Interviewer: The target is a GP-PDE domain-containing protein, with this sequence: MENELLPNGTIVLLDGGNKKLMIYGRRQLLVDDEQSSDEEETTMYDYLGVPYPEGYINPEYTYVFNHSDIVEVIFKGFLNEEEKEFQSILKQA

The starting minibinder is: SRRERFERLLERMRRRSLREFPPSGRGRRLRARPAEDENGNVYIVFEVEPEEEEEGESYEEQYERWRRAIDEFYDRLRRIFDYYNRQ

The two are predicted to dock like this:
């Protein structure tokens, strides 16, 4: 898990998945409410995604995954200087 | 007609998405629920769904949930079409 993060708007296929997903968020700390009753159950995921081409359908079909889950990058999202600067912030985590 | 063209396209897209199952594979689902802090402010909490090993959800049950979600999405589009094209 060392590669540069993919930009928002990137379209991918995940291992075992048959539906394209579009990335719309990166480096999210999320609460995993099923693991325990303590206060530090957060997990960082590289990406948030939604089904492509539909986009947001409902909360059940919004996904989190890591770069290692991606088996194909179908379309790489917009990459400019602003995106590179934003990624430097994300990498500090 | 415009409606007929709309319905044919919508149905084609819906059927394609239904065939693309399971949609994510290794991806884990995110769910949202409302929550309230100690001051009464309402906000949305995003949580990662646990793996469903304990519940033993079957492939068929997973597909039916996917089907309902896809059908609801395309029904929303149909309602938007009907609103702007009043019969």
């Amino acid at each position: 898990m060392e590669n540069e993060l993919l930009p928002n708007g990137t379209i991918v296929l995940l291992d075992g998945g048959n539906k394209k997903l579009m990335i719309y968020g990166r480096r999210q700390l999320l609460v995993d409410d099923e693991q325990s009753s303590d206060e530090e159950e957060t997990t960082m995921y590289d990406y948030l995604g939604v089904p492509y081409p539909e986009g947001y359908i409902n909360p059940e079909y919004t996904y989190v995954f890591n770069h290692s889950d991606i088996v194909e990058v179908i379309f790489k999202g917009f990459l400019n200087e602003e995106e590179k600067e934003f990624q430097s912030i994300l990498k500090q985590a | 007609s415009r409606r007929e063209r709309f319905e044919r396209l919508l149905e084609r897209m819906r059927r394609r998405s239904l065939r693309e199952f399971p949609p994510s594979g290794r991806g884990r689902r995110l769910r949202a629920r409302p929550a309230e802090d100690e001051n009464g402010n309402v906000y949305i909490v995003f949580e990662v769904e646990p793996e469903e090993e304990e519940e033993g959800e079957s492939y068929e049950e997973q597909y039916e949930r996917w089907r309902r979600a896809i059908d609801e999405f395309y029904d929303r589009l149909r309602r938007i079409f009907d609103y702007y094209n009043r019969q």

Designer: Every structure and outcome here is computed, with nothing measured in a lab.

Interviewer: Does changing the binder by p.Glu20Ile/p.Arg28Lys/p.Glu47Leu/p.Ala69Leu impair binding?

Designer: Yes, predicted binding is severely impaired, so the start remains the working design. Isoleucine cannot keep binder Glu20's salt bridge to target Lys19, and leucine may crowd target Tyr61 where binder Ala69 fits. The variant has no reliable pose, so these explanations are inferences.

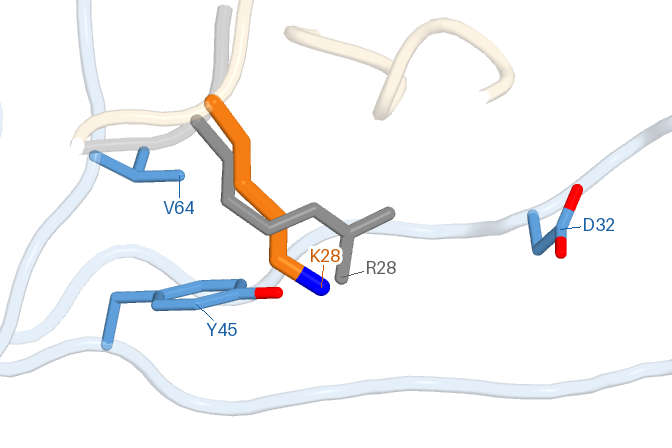
The change p.Arg28Lys, with the old side chain gray, the new one orange, and target Asp32, Tyr45 and Val64 blue. Each close-up shows one of several predicted models, with close polar atoms joined by dashes; the text counts only contacts that most of the models share.

Interviewer: Tag p.Leu30Met/p.Arg31Lys as better, worse or a tie.

Designer: A predicted tie, so neither change is kept. On the binder's first strand, Met30 preserves the backbone hydrogen bond to target Thr62 and packing against target Leu30 and Val64, trading its packing on target Thr62 for Leu48. A flexible hydrophobic replacement seems acceptable. Binder Lys31 only grazes target Pro59.

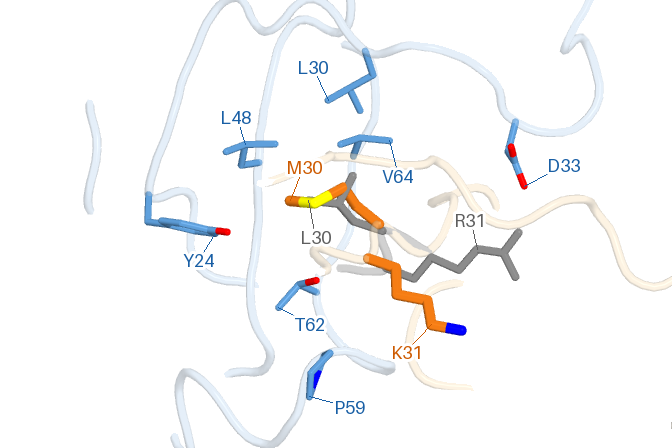
The changes p.Leu30Met/p.Arg31Lys near target Leu30, Leu48, Pro59, Thr62 and Val64.

Interviewer: Predict the effect of p.Ser24Ala/p.Glu51Arg on complex formation.

Designer: It is predicted to be favoured, and this becomes the working design. Binder Ala24, in a loop, rests against target Tyr63 as serine did, and losing the hydroxyl may suit that aromatic neighbour. Binder position 51 has no stable contact before or after, but either change could be responsible.

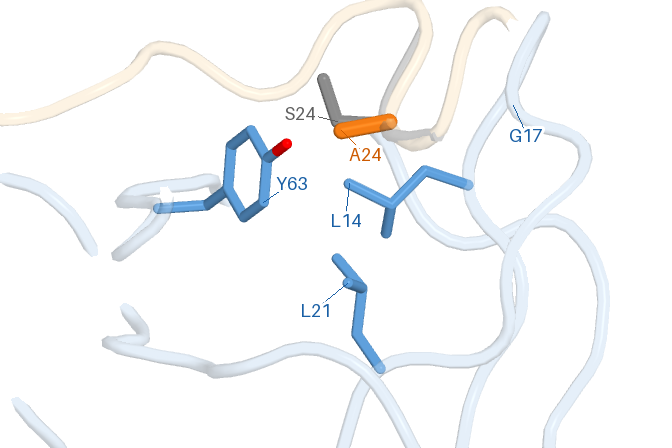
The change p.Ser24Ala near target Leu14, Gly17, Leu21 and Tyr63.

Interviewer: Would you expect p.Ser17Arg/p.Ala24Trp/p.Arg28Lys/p.Trp66Met to destabilise the complex?

Designer: Yes, it is likely much less stable, and no dependable pose emerges. In the working design, binder Ser17 hydrogen-bonds to target Lys19 and Glu54, while binder Trp66 lies against target Lys19 and Tyr61. Bulk at binder positions 17 and 24 may obstruct the fit, and methionine lacks tryptophan's broad face.

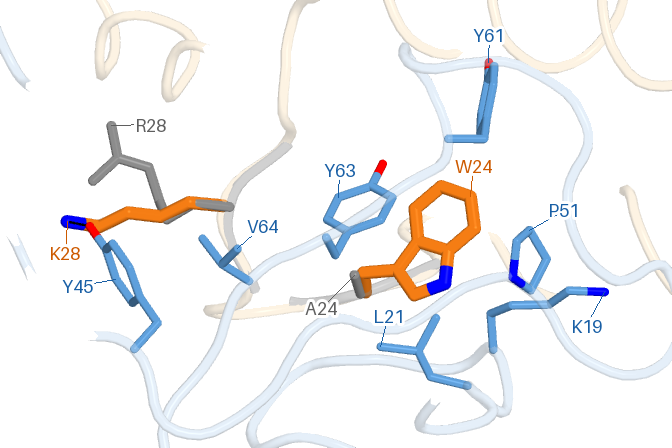
The changes p.Ala24Trp/p.Arg28Lys near target Lys19, Tyr45, Tyr61, Tyr63 and Val64.

Interviewer: Evaluate p.Ser17Arg/p.Glu20Ile/p.Leu30Lys: better binder, worse or equivalent?

Designer: A far worse binder in the prediction, which cannot place it reliably. Target Lys19 would lose its acidic partner and gain a positive neighbour, while binder Lys30 would bring charge against hydrophobic target Val64. Any of these could hurt.

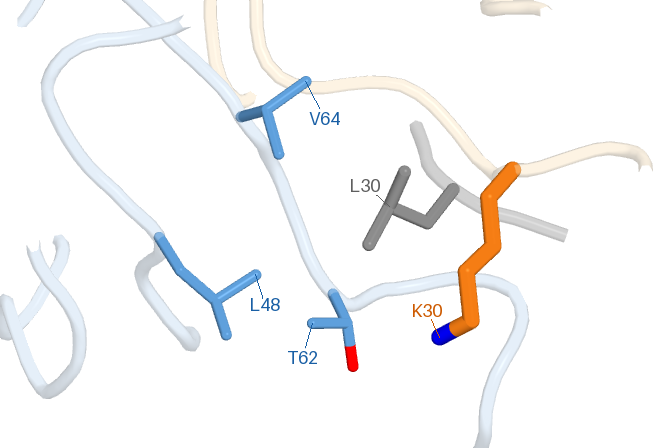
The change p.Leu30Lys, laid onto the earlier design's pose, near target Leu48, Thr62 and Val64.

Interviewer: Should p.Pro22Thr/p.Pro23Ser/p.Leu30Ile/p.Arg65Val be avoided?

Designer: Yes, predicted binding drops sharply, leaving the pose uncertain. Binder Pro22 and Pro23 form backbone hydrogen bonds with target Asn18, and Pro23 also with target Lys19. Prolines restrict the backbone, so replacing both may loosen this loop, though the other changes could contribute.

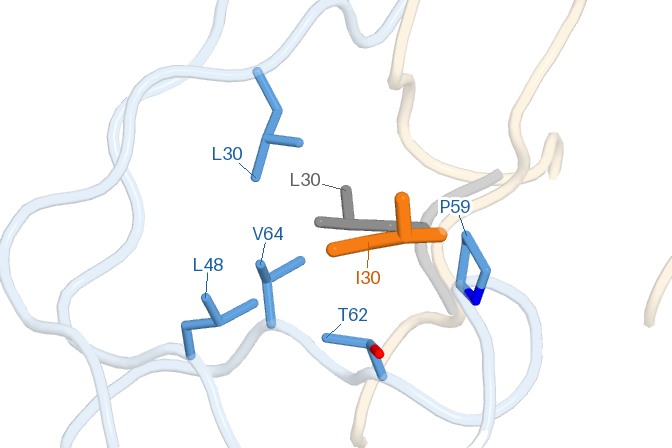
The change p.Leu30Ile near target Leu30, Leu48, Thr62 and Val64.

Interviewer: Does p.Leu9Arg/p.Arg26Lys/p.Ile44Pro/p.Val45Lys impair binding?

Designer: No, it improves predicted binding, and all four changes carry forward. On the binder's second strand, Lys45 forms a salt bridge with target Glu40, where valine had no lasting contact. Binder Lys26 keeps the backbone bond to target Asp15, and its salt bridge moves from target Asp69 to Asp15. Pairing with these acids plausibly helps, but no change is isolated. Binder positions 9 and 44 still lack stable contacts.

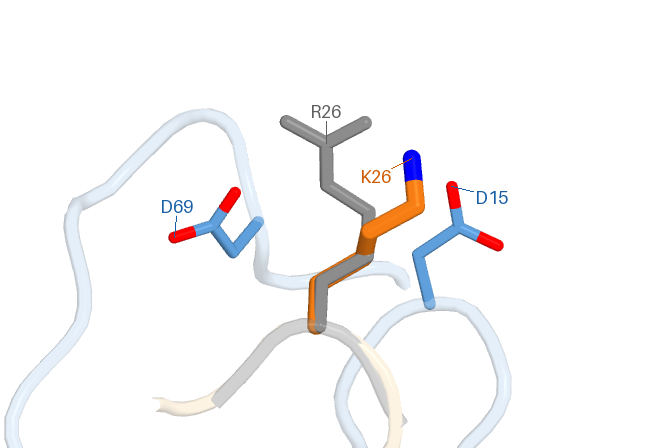
The change p.Arg26Lys near target Asp15 and Asp69.

Interviewer: Better, worse or a tie for p.Ala24Thr/p.Leu30Met/p.Phe46Gly?

Designer: Predicted to be much worse, without a trustworthy pose. Binder Met30 is tolerated in an earlier round, which points toward the other changes. Branched threonine may fit poorly beside target Tyr63. Binder Phe46 only brushes target Leu30 and Val31, but glycine could weaken the binder's own strand.

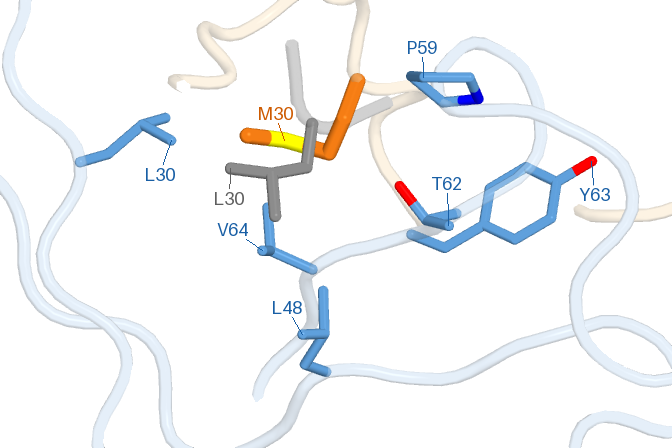
The change p.Leu30Met near target Leu30, Leu48, Thr62 and Val64.

Interviewer: What do you predict for complex formation with p.Pro23Glu/p.Ala24Met/p.Ile70Phe?

Designer: It is predicted to be strongly disfavoured, with no settled pose. The binder loses the rigid proline lying against target Lys19 and gains bulk beside target Tyr63, possibly distorting the loop. Binder Ile70 has only glancing contact with target Glu54 and Ile57, so phenylalanine's role is unclear.

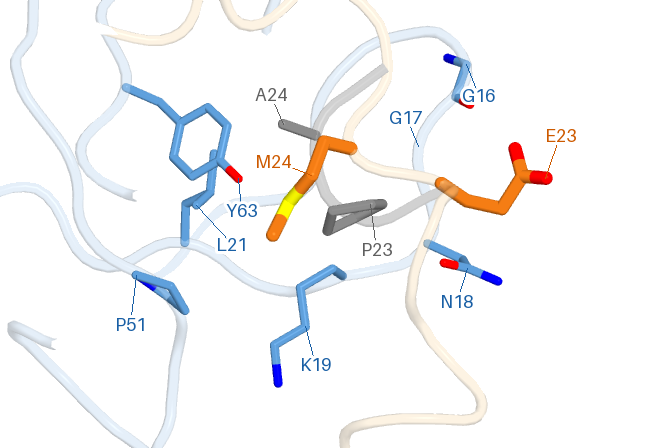
The changes p.Pro23Glu/p.Ala24Met near target Asn18, Lys19, Leu21 and Tyr63.

Interviewer: Would p.Ser17Ala/p.Val48Lys/p.Gln62Tyr/p.Arg65Met destabilise the complex?

Designer: Yes, probably severely, and the binder's placement becomes unreliable. Alanine lacks the hydroxyl that binder Ser17 offers target Lys19 and Glu54. Lysine puts a long, charged chain where binder Val48 meets target Tyr45, and binder Arg65's hydrogen bond to target Tyr61 may also go.

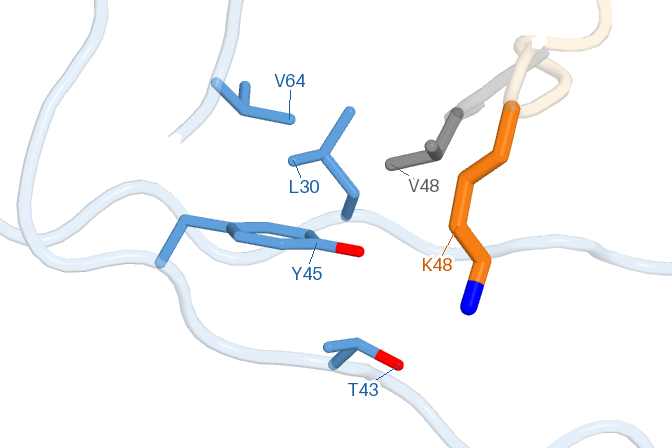
The change p.Val48Lys near target Leu30, Thr43, Tyr45 and Val64.

Interviewer: Is p.Pro23Gln/p.Ala24Thr/p.Gly27Leu/p.Arg28Asn a better, worse or equivalent binder?

Designer: A much worse one by prediction, again with no clear pose. Binder Gly27 lies close to target Leu14, Tyr63, Val64 and Phe65, where leucine may not fit. Together, the changes could disturb the neighbouring backbone bonds to target Asn18, Lys19 and Val64.

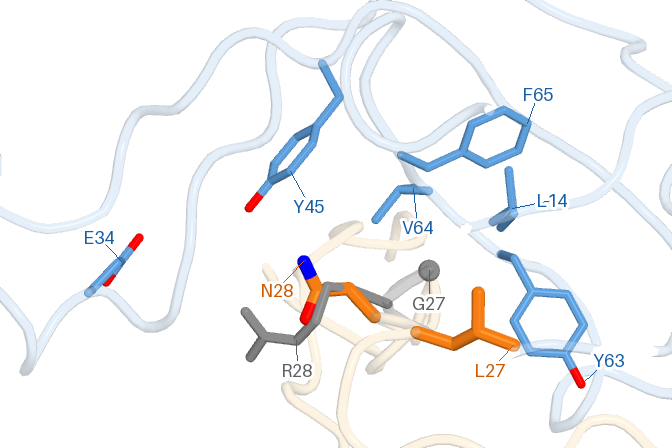
The changes p.Gly27Leu/p.Arg28Asn near target Leu14, Tyr45, Tyr63, Val64 and Phe65.

Interviewer: Should p.Glu49Ile/p.Glu57Leu/p.Arg86Gly be avoided?

Designer: No, it boosts predicted binding and becomes the working design. None of these binder loop positions holds a target contact before or after, so direct contacts don't explain the gain. Elsewhere, binder Arg28 gains a salt bridge to target Asp32, and binder Arg29 engages target Tyr61 and the backbone of target Glu60, while binder Arg65 loses a hydrogen bond. Removing glutamates might ease repulsion from this acidic target.

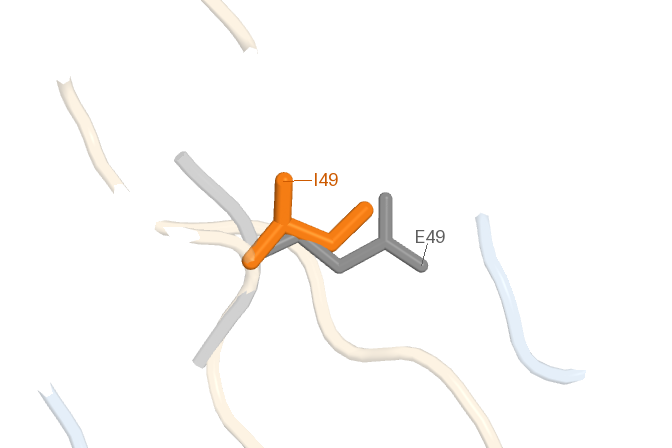
The change p.Glu49Ile, with no target residue close enough to be drawn.

Interviewer: Does p.Met13Val/p.Arg29Tyr impair binding?

Designer: Yes, predicted binding is greatly impaired. Binder Tyr29 still lies against target Tyr63, but loses arginine's hydrogen bond to the target Glu60 backbone and its packing on target Tyr61. Binder Val13 gives up a faint contact with target Pro53, and the bridge to target Asp32 disappears too. Losing arginine seems the likelier cause, though it isn't tested alone.

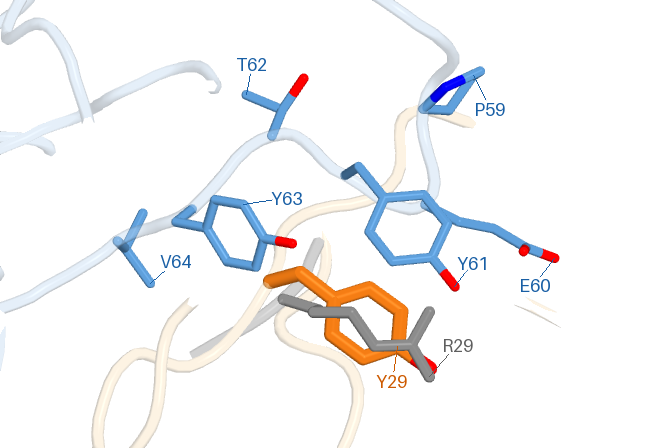
The change p.Arg29Tyr near target Glu60, Tyr61 and Tyr63.

Interviewer: How would you tag p.Glu52Ser/p.Tyr74Phe: better, worse or tie?

Designer: A computed tie, so the working design stands. Without its hydroxyl, binder residue 74 loses the hydrogen bond to target Glu54. That bond seems dispensable, although a new salt bridge from binder Arg29 to target Glu60 may compensate. Binder position 52 only skims the target either way.

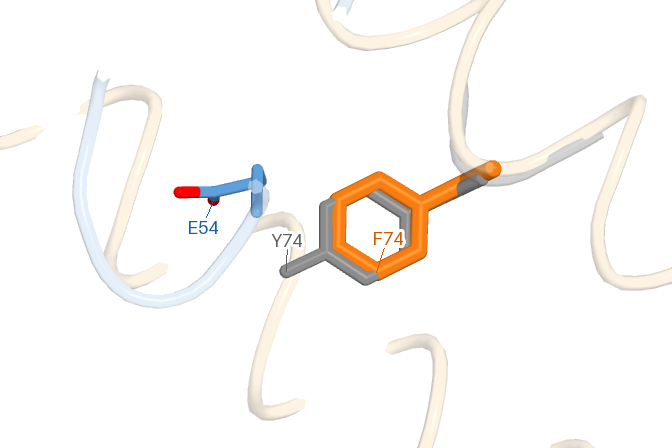
The change p.Tyr74Phe near target Glu54.

Interviewer: Predict how p.Glu20Thr/p.Glu47His/p.Glu52Met/p.Phe73Tyr affects complex formation.

Designer: It is predicted to be heavily disfavoured. Binder His47 gains a hydrogen bond to target Asp33, and binder Tyr73 gains one to the target Glu54 backbone. However, binder Thr20 cannot form the salt bridge with target Lys19, and binder Arg28 loses its bridge to target Asp32. The lost pairings may matter more than the new ones.

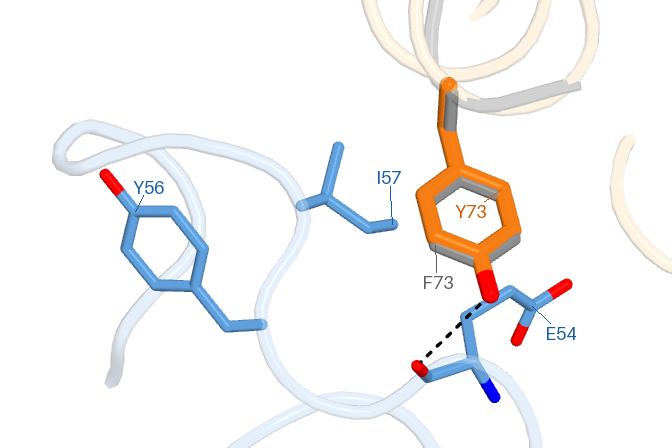
The change p.Phe73Tyr near target Glu54, Tyr56 and Ile57.

Interviewer: Would you expect p.Leu30Val/p.Lys45Asn/p.Trp66Met/p.Ile70Glu to destabilise the complex?

Designer: Yes, it is likely far less stable. The shorter binder Val30 no longer reaches target Leu30, and binder Asn45 loses the bridge to target Glu40. Binder Met66 still touches target Tyr61, but loses the backbone bond to it and the packing on target Lys19. Binder Glu70 introduces an acid where isoleucine bordered target Glu54, which may add repulsion.

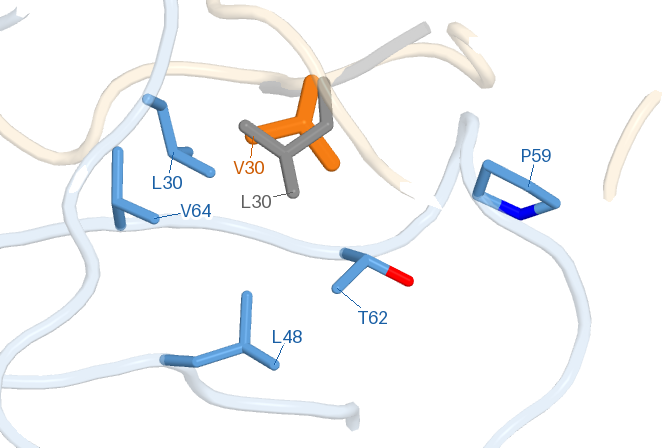
The change p.Leu30Val near target Leu30, Leu48, Thr62 and Val64.

Interviewer: Evaluate p.Ala24Arg/p.Ile70Leu/p.Glu72Val/p.Phe73Met: better, worse or equivalent?

Designer: A far worse binder, as modelled. Binder Arg24 leaves target Tyr63, and the adjacent prolines lose their backbone bonds to target Asn18, suggesting that a large residue displaces the loop. On the binder's third helix, Met73 keeps contact with target Glu54 but loses target Ile57, which may add to the cost.

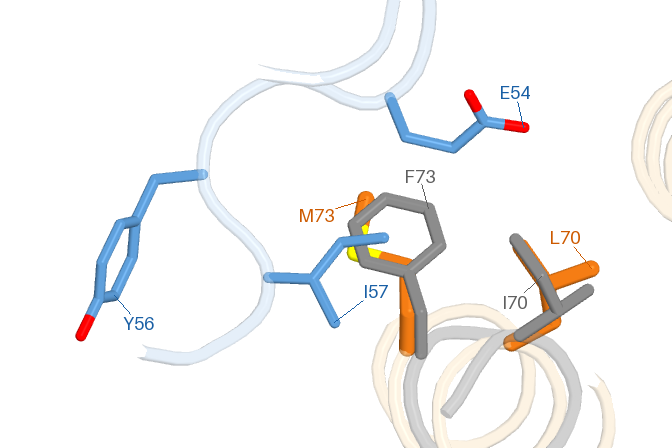
The changes p.Ile70Leu/p.Phe73Met near target Glu54, Tyr56 and Ile57.

Interviewer: Which design is best overall?

Designer: The one carrying p.Leu9Arg/p.Ser24Ala/p.Arg26Lys/p.Ile44Pro/p.Val45Lys/p.Glu49Ile/p.Glu51Arg/p.Glu57Leu/p.Arg86Gly. It is predicted to be far better than the start, with a confidently modelled interface.

Its sequence is: SRRERFERRLERMRRRSLREFPPAGKGRRLRARPAEDENGNVYPKFEVIPREEEEGLSYEEQYERWRRAIDEFYDRLRRIFDYYNGQ

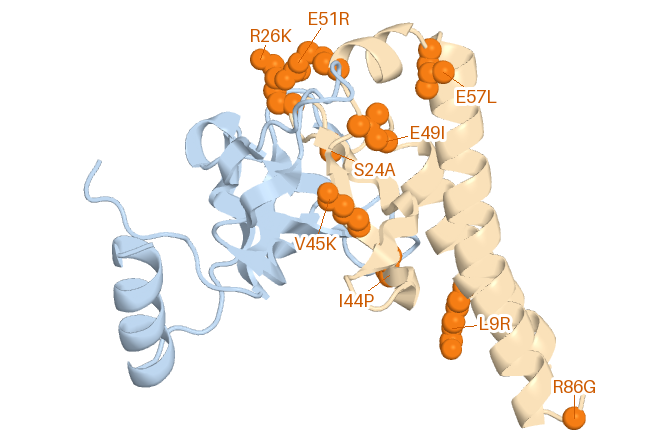
The whole final complex, with the target pale blue, the binder pale orange, and side chains that differ from the start as orange spheres.

Interviewer: What does this target want from a binder?

Designer: The predictions favour backbone pairing, from binder residues 22, 23 and 26 to target Asn18, Lys19 and Asp15, and from binder residues 28 and 30 to target Val64 and Thr62. Because changes come in groups, individual preferences are inferred, but the binder loop appears to need rigid Pro22 and Pro23 with small Ala24 and Gly27.

They also favour complementary charges: binder Glu20 for target Lys19, and binder Lys26, Arg28 and Lys45 for target Asp15, Asp32 and Glu40. Binder Ser17 and Arg29 supply hydrogen bonds. For packing, the binder does best with leucine or methionine at 30, valine at 48, Trp66 against target Lys19 and Tyr61, and Phe73 against target Glu54 and Ile57.

The predictions disfavour combinations that enlarge binder position 24, remove the loop prolines, replace binder Ser17, Glu20, Arg29 or Trp66, or put charge at binder positions 30 or 48.